The target is polyhydroxyalkanoic acid synthase from Sphingopyxis.

Target sequence: MPSVRIAHDLPRAEVRRRMAARADDLVKLIPGGLGRVEHRWEHEDRMDFVIHAMGHSIASTAMVEDAALVIDFDLPAGLGFVRPMIEGIIRQAGDKLLLEKR

Starting minibinder: PSRDLRDAIRFAREVARRVAEQGPPLAELGEAAIRALDAGTARAQREFLEILERYRDRLDERERPPYRFLRKLAREVLRMLEEEEEEERAA

Backbone model:
Amino acid sequence: MPSVRIAHDLPRAEVRRRMAARADDLVKLIPGGLGRVEHRWEHEDRMDFVIHAMGHSIASTAMVEDAALVIDFDLPAGLGFVRPMIEGIIRQAGDKLLLEKR
Amino acid sequence: PSRDLRDAIRFAREVARRVAEQGPPLAELGEAAIRALDAGTARAQREFLEILERYRDRLDERERPPYRFLRKLAREVLRMLEEEEEEERAA
């Protein structure tokens, strides 16, 4: 399962707060309004989300750790060719989240 | 053009570029997709979908998922272009 690890030096509670504040903005990661996102907190440090786009569903998890935000995602078979592009989108979104000031 | 359409075209163009890197026959489709997206009209997208149909039976199992993804993306971009062109006629 592909994984993106984004380093941070924030307290875990601050990372959780930023994630909670931006959870409804996850749909903005989907270019051109081409899909939908559903999300929920499974645990205080784990958010599960599903991206529905173009007939595909991508199950993902974001895990808050002391020094990193770790995002796992499950690409459908045959879509490996867009993996680097998806990883880049995830990293850019995570960097914006973690570099943002309160 | 709306921000959603511009974003969709940009995304579609990047997907098409990656399809073009995979060698024939997918390379031809990726390049045709880029030309149609650069034209930016519903007509160009319809013509590209006709090109895609000609390749339907020329793909092996490994080539079908990228082909299907490119086709679905082309249909979504076409829908957006048709909506904008209709709105322009109604204005």

All structures and binding effects here are computed estimates that only experiments could confirm.

## Mutant 1

E14M, P66R, F69I and E76L replace residues that touch the target's Met85, Phe81, a patch around Met54 and Leu79, and Leu34, respectively. Carrying them, the binder is probably weaker than the starting design, which remains the working design. The mutant cannot be placed reliably. Losing the binder's Phe69 ring from a greasy patch may contribute.

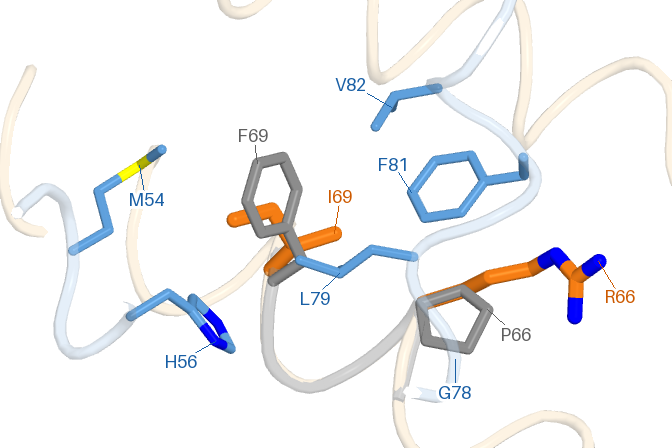
F69I and P66R on the earlier pose near target Met54, Leu79 and Phe81, with old side chains gray, new ones orange and target residues blue. In every panel, a dashed line is a polar contact in that particular model; the description keeps to bonds found in a majority of the models.

## Mutant 2

E76R changes the helix 4 glutamate lying against target Leu34, while E88R changes one with no lasting contact. The pair probably makes a far better binder, and this becomes the working design. Binder Arg76 keeps the Leu34 contact and hydrogen-bonds to the target's Gly33 backbone, while binder Phe11 reaches target Ile89. Unlike glutamate, arginine can donate to a backbone carbonyl, a plausible benefit, although E88R may share the credit.

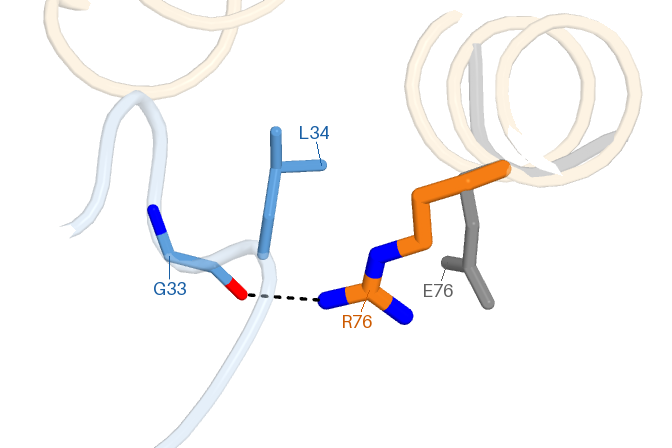
E76R beside target Gly33 and Leu34.

## Mutant 3

D7W, V19Q, P65V and F69Y alter residues resting on target Pro31, Phe81, Gly78 and the Met54 patch, respectively. Should they be made, recognition is predicted to deteriorate sharply. No dependable complex emerges. Glutamine and the tyrosine hydroxyl may bring polar groups onto surfaces better served by hydrocarbon.

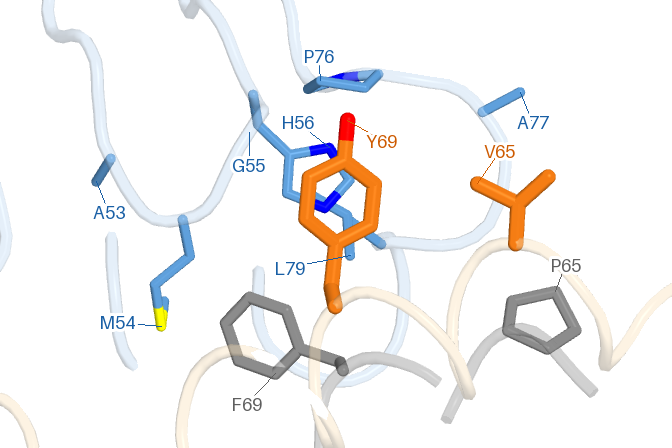
F69Y and P65V on the earlier pose, near target Met54, His56 and Leu79.

## Mutant 4

R18W replaces an arginine lying across target Phe81, Pro84 and Met85. With it, P66I, F69W and R76T change the partners of target Phe81, the Met54 patch and Gly33. Under these mutations, predicted affinity goes down steeply, and the binding geometry is uncertain. Tryptophan may crowd the patch, and threonine is probably too short to reach the target backbone.

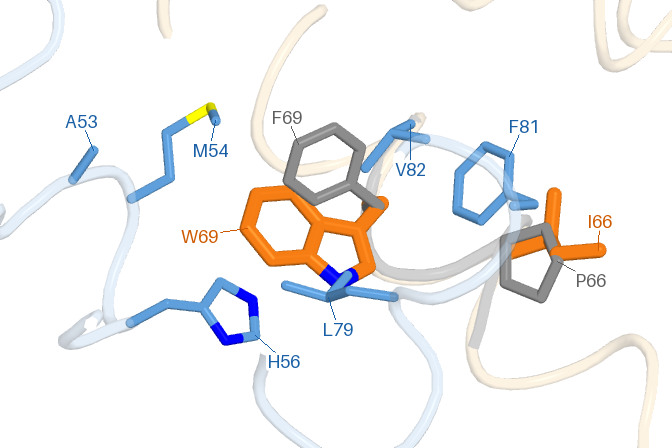
F69W and P66I on the earlier pose, near target Met54, His56 and Phe81.

## Mutant 5

K72R replaces a lysine that leans on target Met54 and hydrogen-bonds to its backbone, while R3E, P25K and E87R lie outside the interface. With the working design as the baseline, the set raises predicted affinity, and it is carried forward.

Binder Arg72 preserves the lysine's interactions, Gln22 meets target Phe81, and Arg76 now bonds to the target's Leu34 backbone. Binder Phe11 and Val15 let go of target Ile89 and Phe81, respectively. Arginine's broader head may suit the backbone site, but the surface changes could matter too.

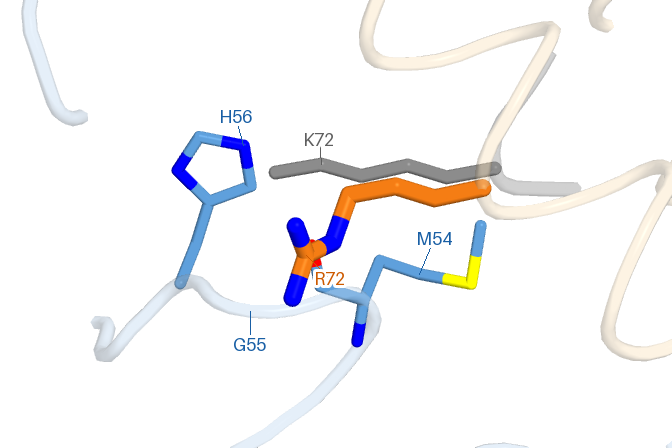
K72R beside target Met54, Gly55 and His56.

## Mutant 6

E14D, P65N, F69M and R72N change the residues on target Met85, Gly78, the Met54 patch and the Met54 backbone, respectively. Carrying them, the binder is probably much weaker than the working design. Binder Asn65 finds hydrogen bonds to target His56 and Ala77, but Met69 misses target Phe81, and Asn72 loses the backbone bond. The new polar contacts apparently cannot make up for what is lost.

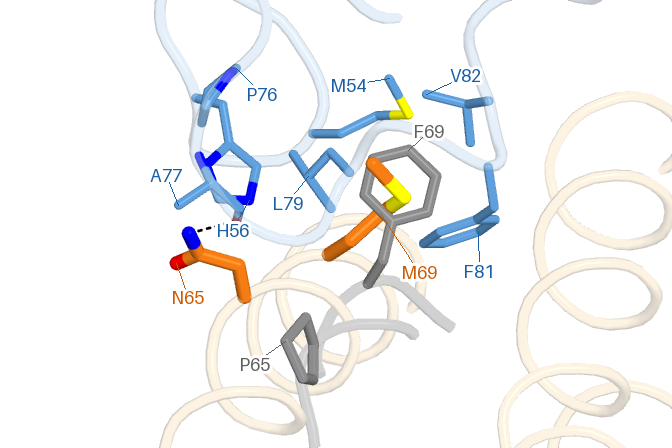
F69M and P65N near target Met54, His56, Ala77 and Leu79.

## Mutant 7

F11S removes a ring touching target Pro31, Leu34 and Met85, and L73I alters a leucine between target Leu34 and Met54. R72K and R76Y replace the backbone-bonding arginines. This mutant reads as probably a far worse binder, with no trustworthy pose. Lysine made the bond at position 72 earlier, so suspicion falls more on the other mutations, including the loss of hydrophobic bulk at 11.

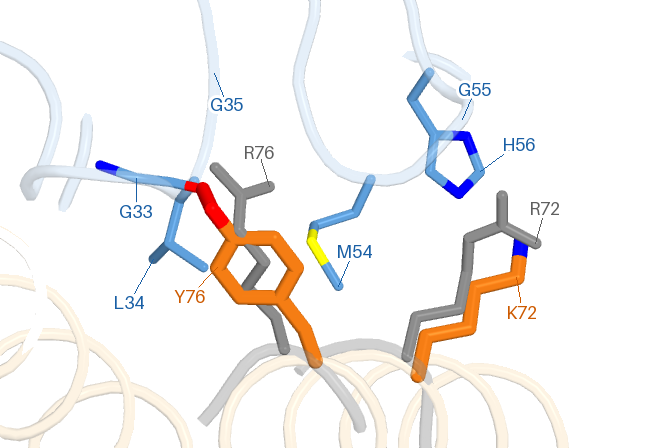
R76Y and R72K near target Gly33, Leu34 and Met54.

## Mutant 8

D4E, A8L and P66E change residues on target Gly32, Leu34 and Phe81, respectively, and M80L changes one grazing Gly32 and Leu34. Should they be made, recognition is expected to continue about unaltered, and they are not kept. Binder Leu8 reaches target Pro31 and Gly32, and Glu66 still meets target Phe81, but binder positions 8, 11 and 73 lose target Leu34. Gains and losses seem to cancel.

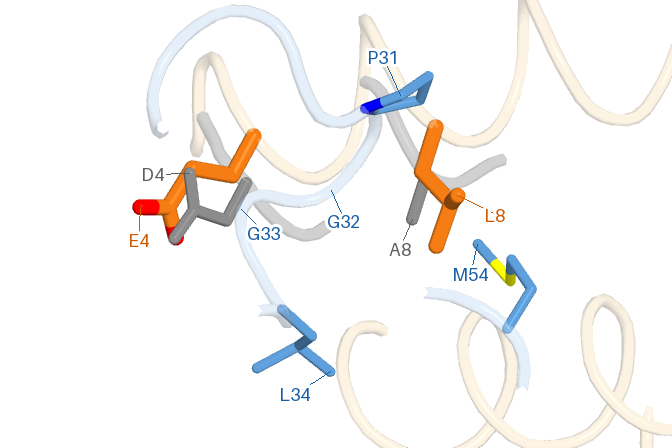
A8L and D4E near target Pro31, Gly32 and Leu34.

## Mutant 9

F11Y adds a hydroxyl to the ring among target Pro31, Leu34 and Met85, and L73A trims the side chain against target Leu34 and Met54. Under this pair, computed affinity falls greatly, and no convincing complex forms. A buried hydroxyl, a cavity left by alanine, or both could be responsible.

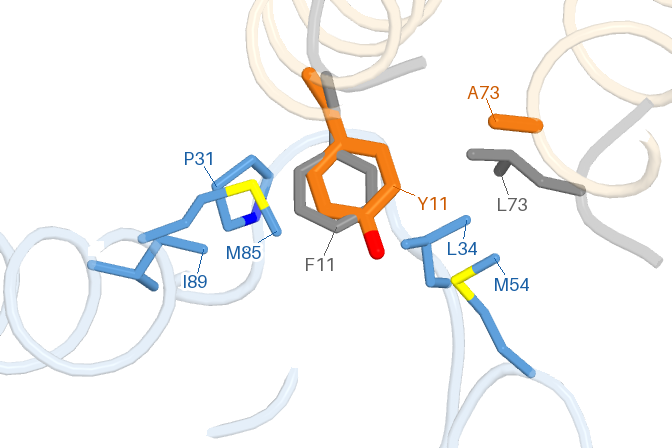
F11Y and L73A near target Pro31, Leu34, Met54 and Met85.

## Mutant 10

D4E sits at target Gly32, V15T and R18F change residues on target Met85, and F69W enlarges the ring on the Met54 patch. Relative to the working design, they lower predicted affinity severely. The binder docks differently, with its Phe18 on target Leu34 and Met54 and its Trp69 reaching target Pro31 and Met85. The larger rings may fit the original arrangement poorly.

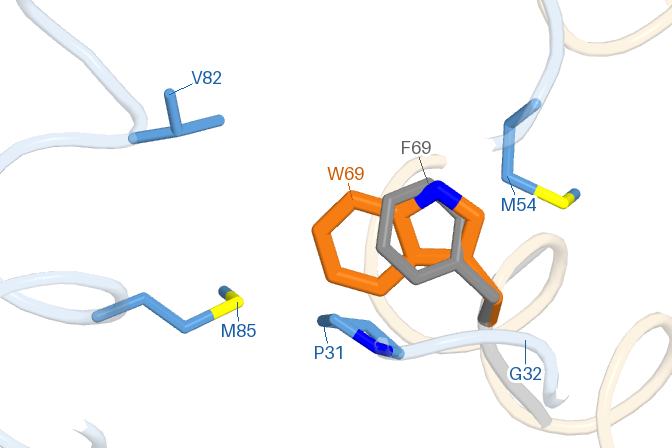
F69W near target Pro31, Met54 and Met85, with the old binder laid onto the new pose.

## Mutant 11

D4F, F11I and R76I alter residues along the target loop from Pro31 to Leu34, while F69K puts a charge at the Met54 patch. With these, the binder is probably far weaker, and its placement is unresolved. Removing both central phenylalanines likely costs much of the hydrophobic fit.

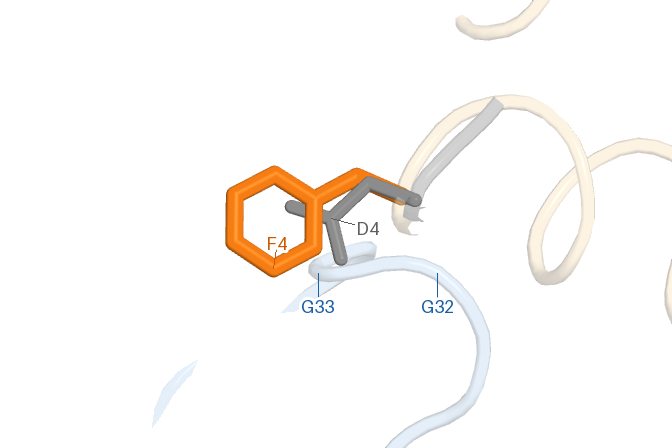
D4F on the earlier pose, beside target Gly32 and Gly33.

## Mutant 12

D4T and A8L change the partners of target Gly32 and Leu34, while F69M and L73F change neighbors that share target Met54. This is probably a neutral change, and the working design stays. Binder Met69 holds only target Leu79 and Phe81, Phe73 covers target Met54, and Phe11 trades target Leu34 for Ile89. The new ring at 73 may offset the one lost at 69, and unlike mutant 6, this binder retains Pro65 and Arg72.

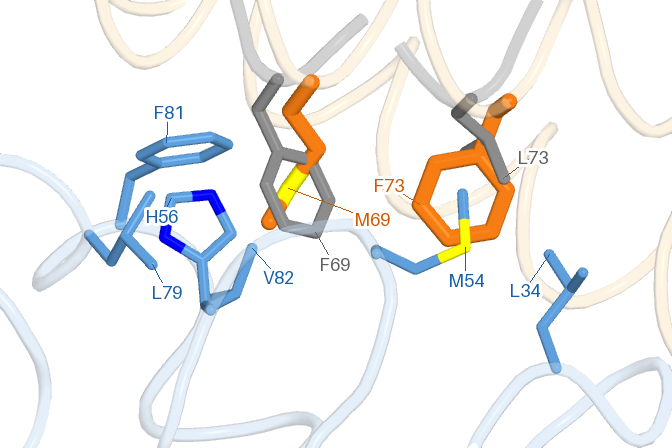
F69M and L73F near target Met54, Leu79 and Phe81.

## Mutant 13

D4E, E14D and P66L alter residues on target Gly32, Met85 and Phe81, and R76E removes the arginine bonded to the target's Leu34 backbone. Should they be made, modelled recognition deteriorates badly. There is no reliable pose to inspect, but a penalty for restoring glutamate at 76 would agree with mutant 2.

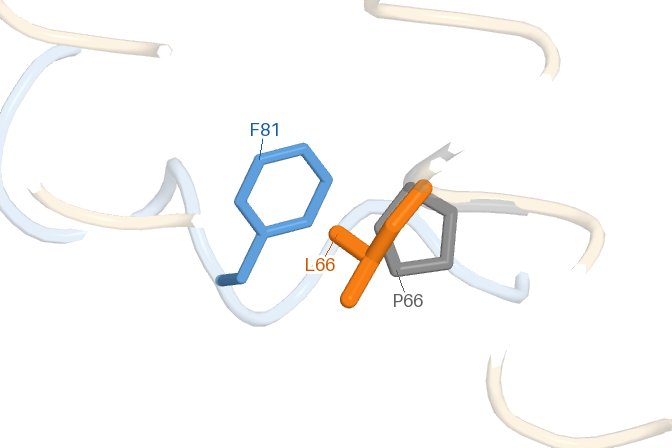
P66L on the earlier pose, beside target Phe81.

## Mutant 14

D4E and Q22E change residues on target Gly32 and Phe81, while R72G and R76E remove the arginines bonded to target Met54 and Leu34. Under these mutations, predicted affinity drops a long way. The binder slides, bringing its Glu22 to target Gly32 and its Glu76 to target Pro84. The lost backbone bonds may have helped hold it in register, and glycine may also loosen helix 4.

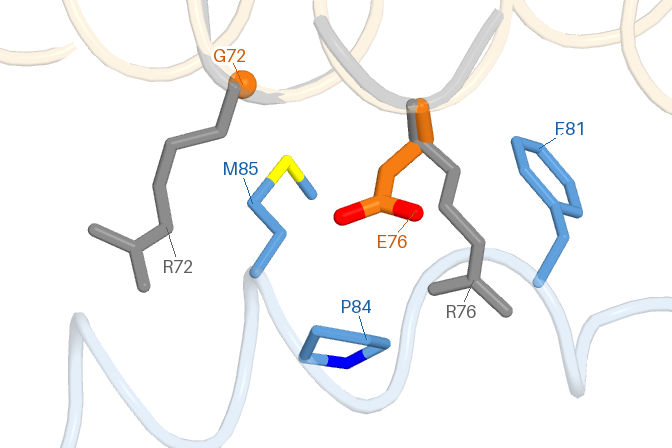
R76E and R72G near target Phe81, Pro84 and Met85, with the old binder laid onto the new pose.

## Mutant 15

D4E lengthens the acid on target Gly32, and P65Q replaces the proline against target Gly78. Against the working design, the pair lowers expected affinity. The binder adopts another pose, with its Glu4 on target Phe81 and its Gln65 bonded to the target's Lys28 backbone. Since D4E was tolerated in mutant 8, losing the rigid proline is the likelier cause.

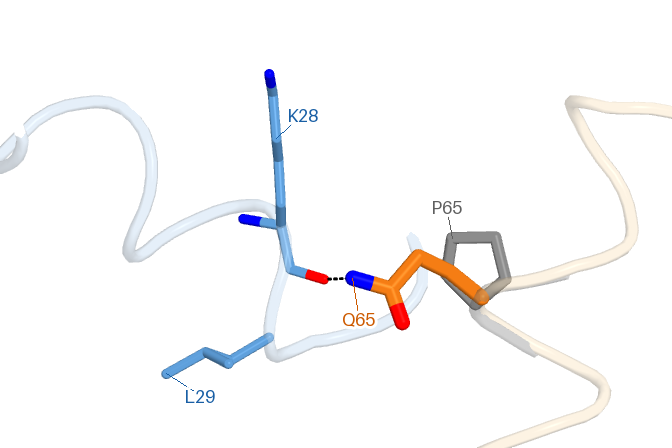
P65Q near target Lys28 and Leu29, with the old binder laid onto the new pose.

## Mutant 16

P1M, D38E, L81F and E84D all change binder residues with no persistent target contact. Carrying them, the binder is probably stronger than the working design, and they are kept. The new side chains also stay clear of the target. Elsewhere, binder Asp7, Phe11 and Met80 gain contact with target Pro31, Met54 and Gly33, respectively, while binder Arg76 loses its backbone bond. The effect is presumably indirect, and the contacts do not reveal which mutation matters.

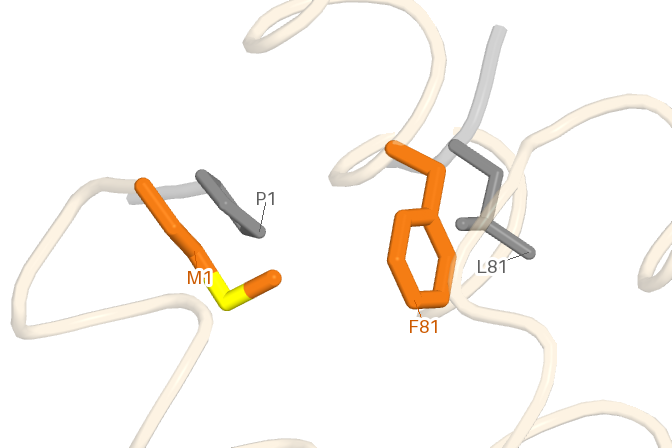
P1M and L81F, with no target residue near enough to draw.

## The resulting design

The best design combines mutants 2, 5 and 16 and is predicted to bind far better than the start.

Final sequence: MSEDLRDAIRFAREVARRVAEQGPKLAELGEAAIRALEAGTARAQREFLEILERYRDRLDERERPPYRFLRRLARRVLRMFEEDEERRRAA

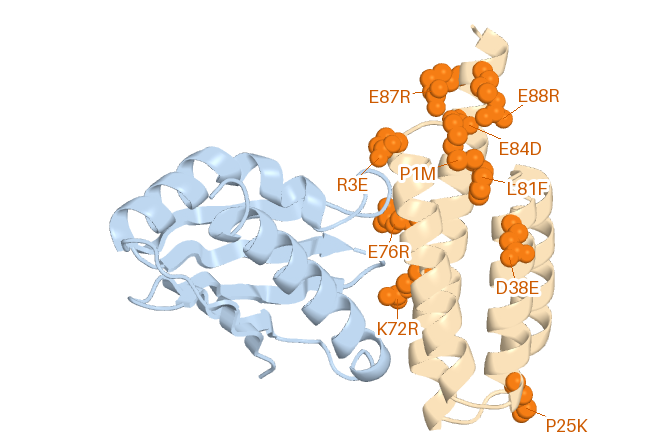
The final complex, with the target pale blue, the binder pale orange and side chains that differ from the start as orange spheres.

The predictions favor a hydrophobic center built from binder helices 1 and 4. Phe11 spans target Pro31, Leu34, Met54 and Met85; Phe69 covers target Met54, His56, Leu79 and Phe81; and Leu73 bridges target Leu34 and Met54. Methionine at 69 is tolerated in a mutant that also has phenylalanine at 73.

At the rim, they favor binder Pro65 against target Gly78, and arginines at 72 and 76, long enough to lie on target Met54 and Leu34 and reach the backbone, though the bond from 76 comes and goes. Positions 4, 8 and 66 allow some variation.

They argue against replacing binder Phe11 or Pro65, putting polar groups or tryptophan at 69, shrinking 73, or placing short side chains at 72 and 76 or an acid at 76. Because every mutant combines mutations, these preferences for single positions remain inferences.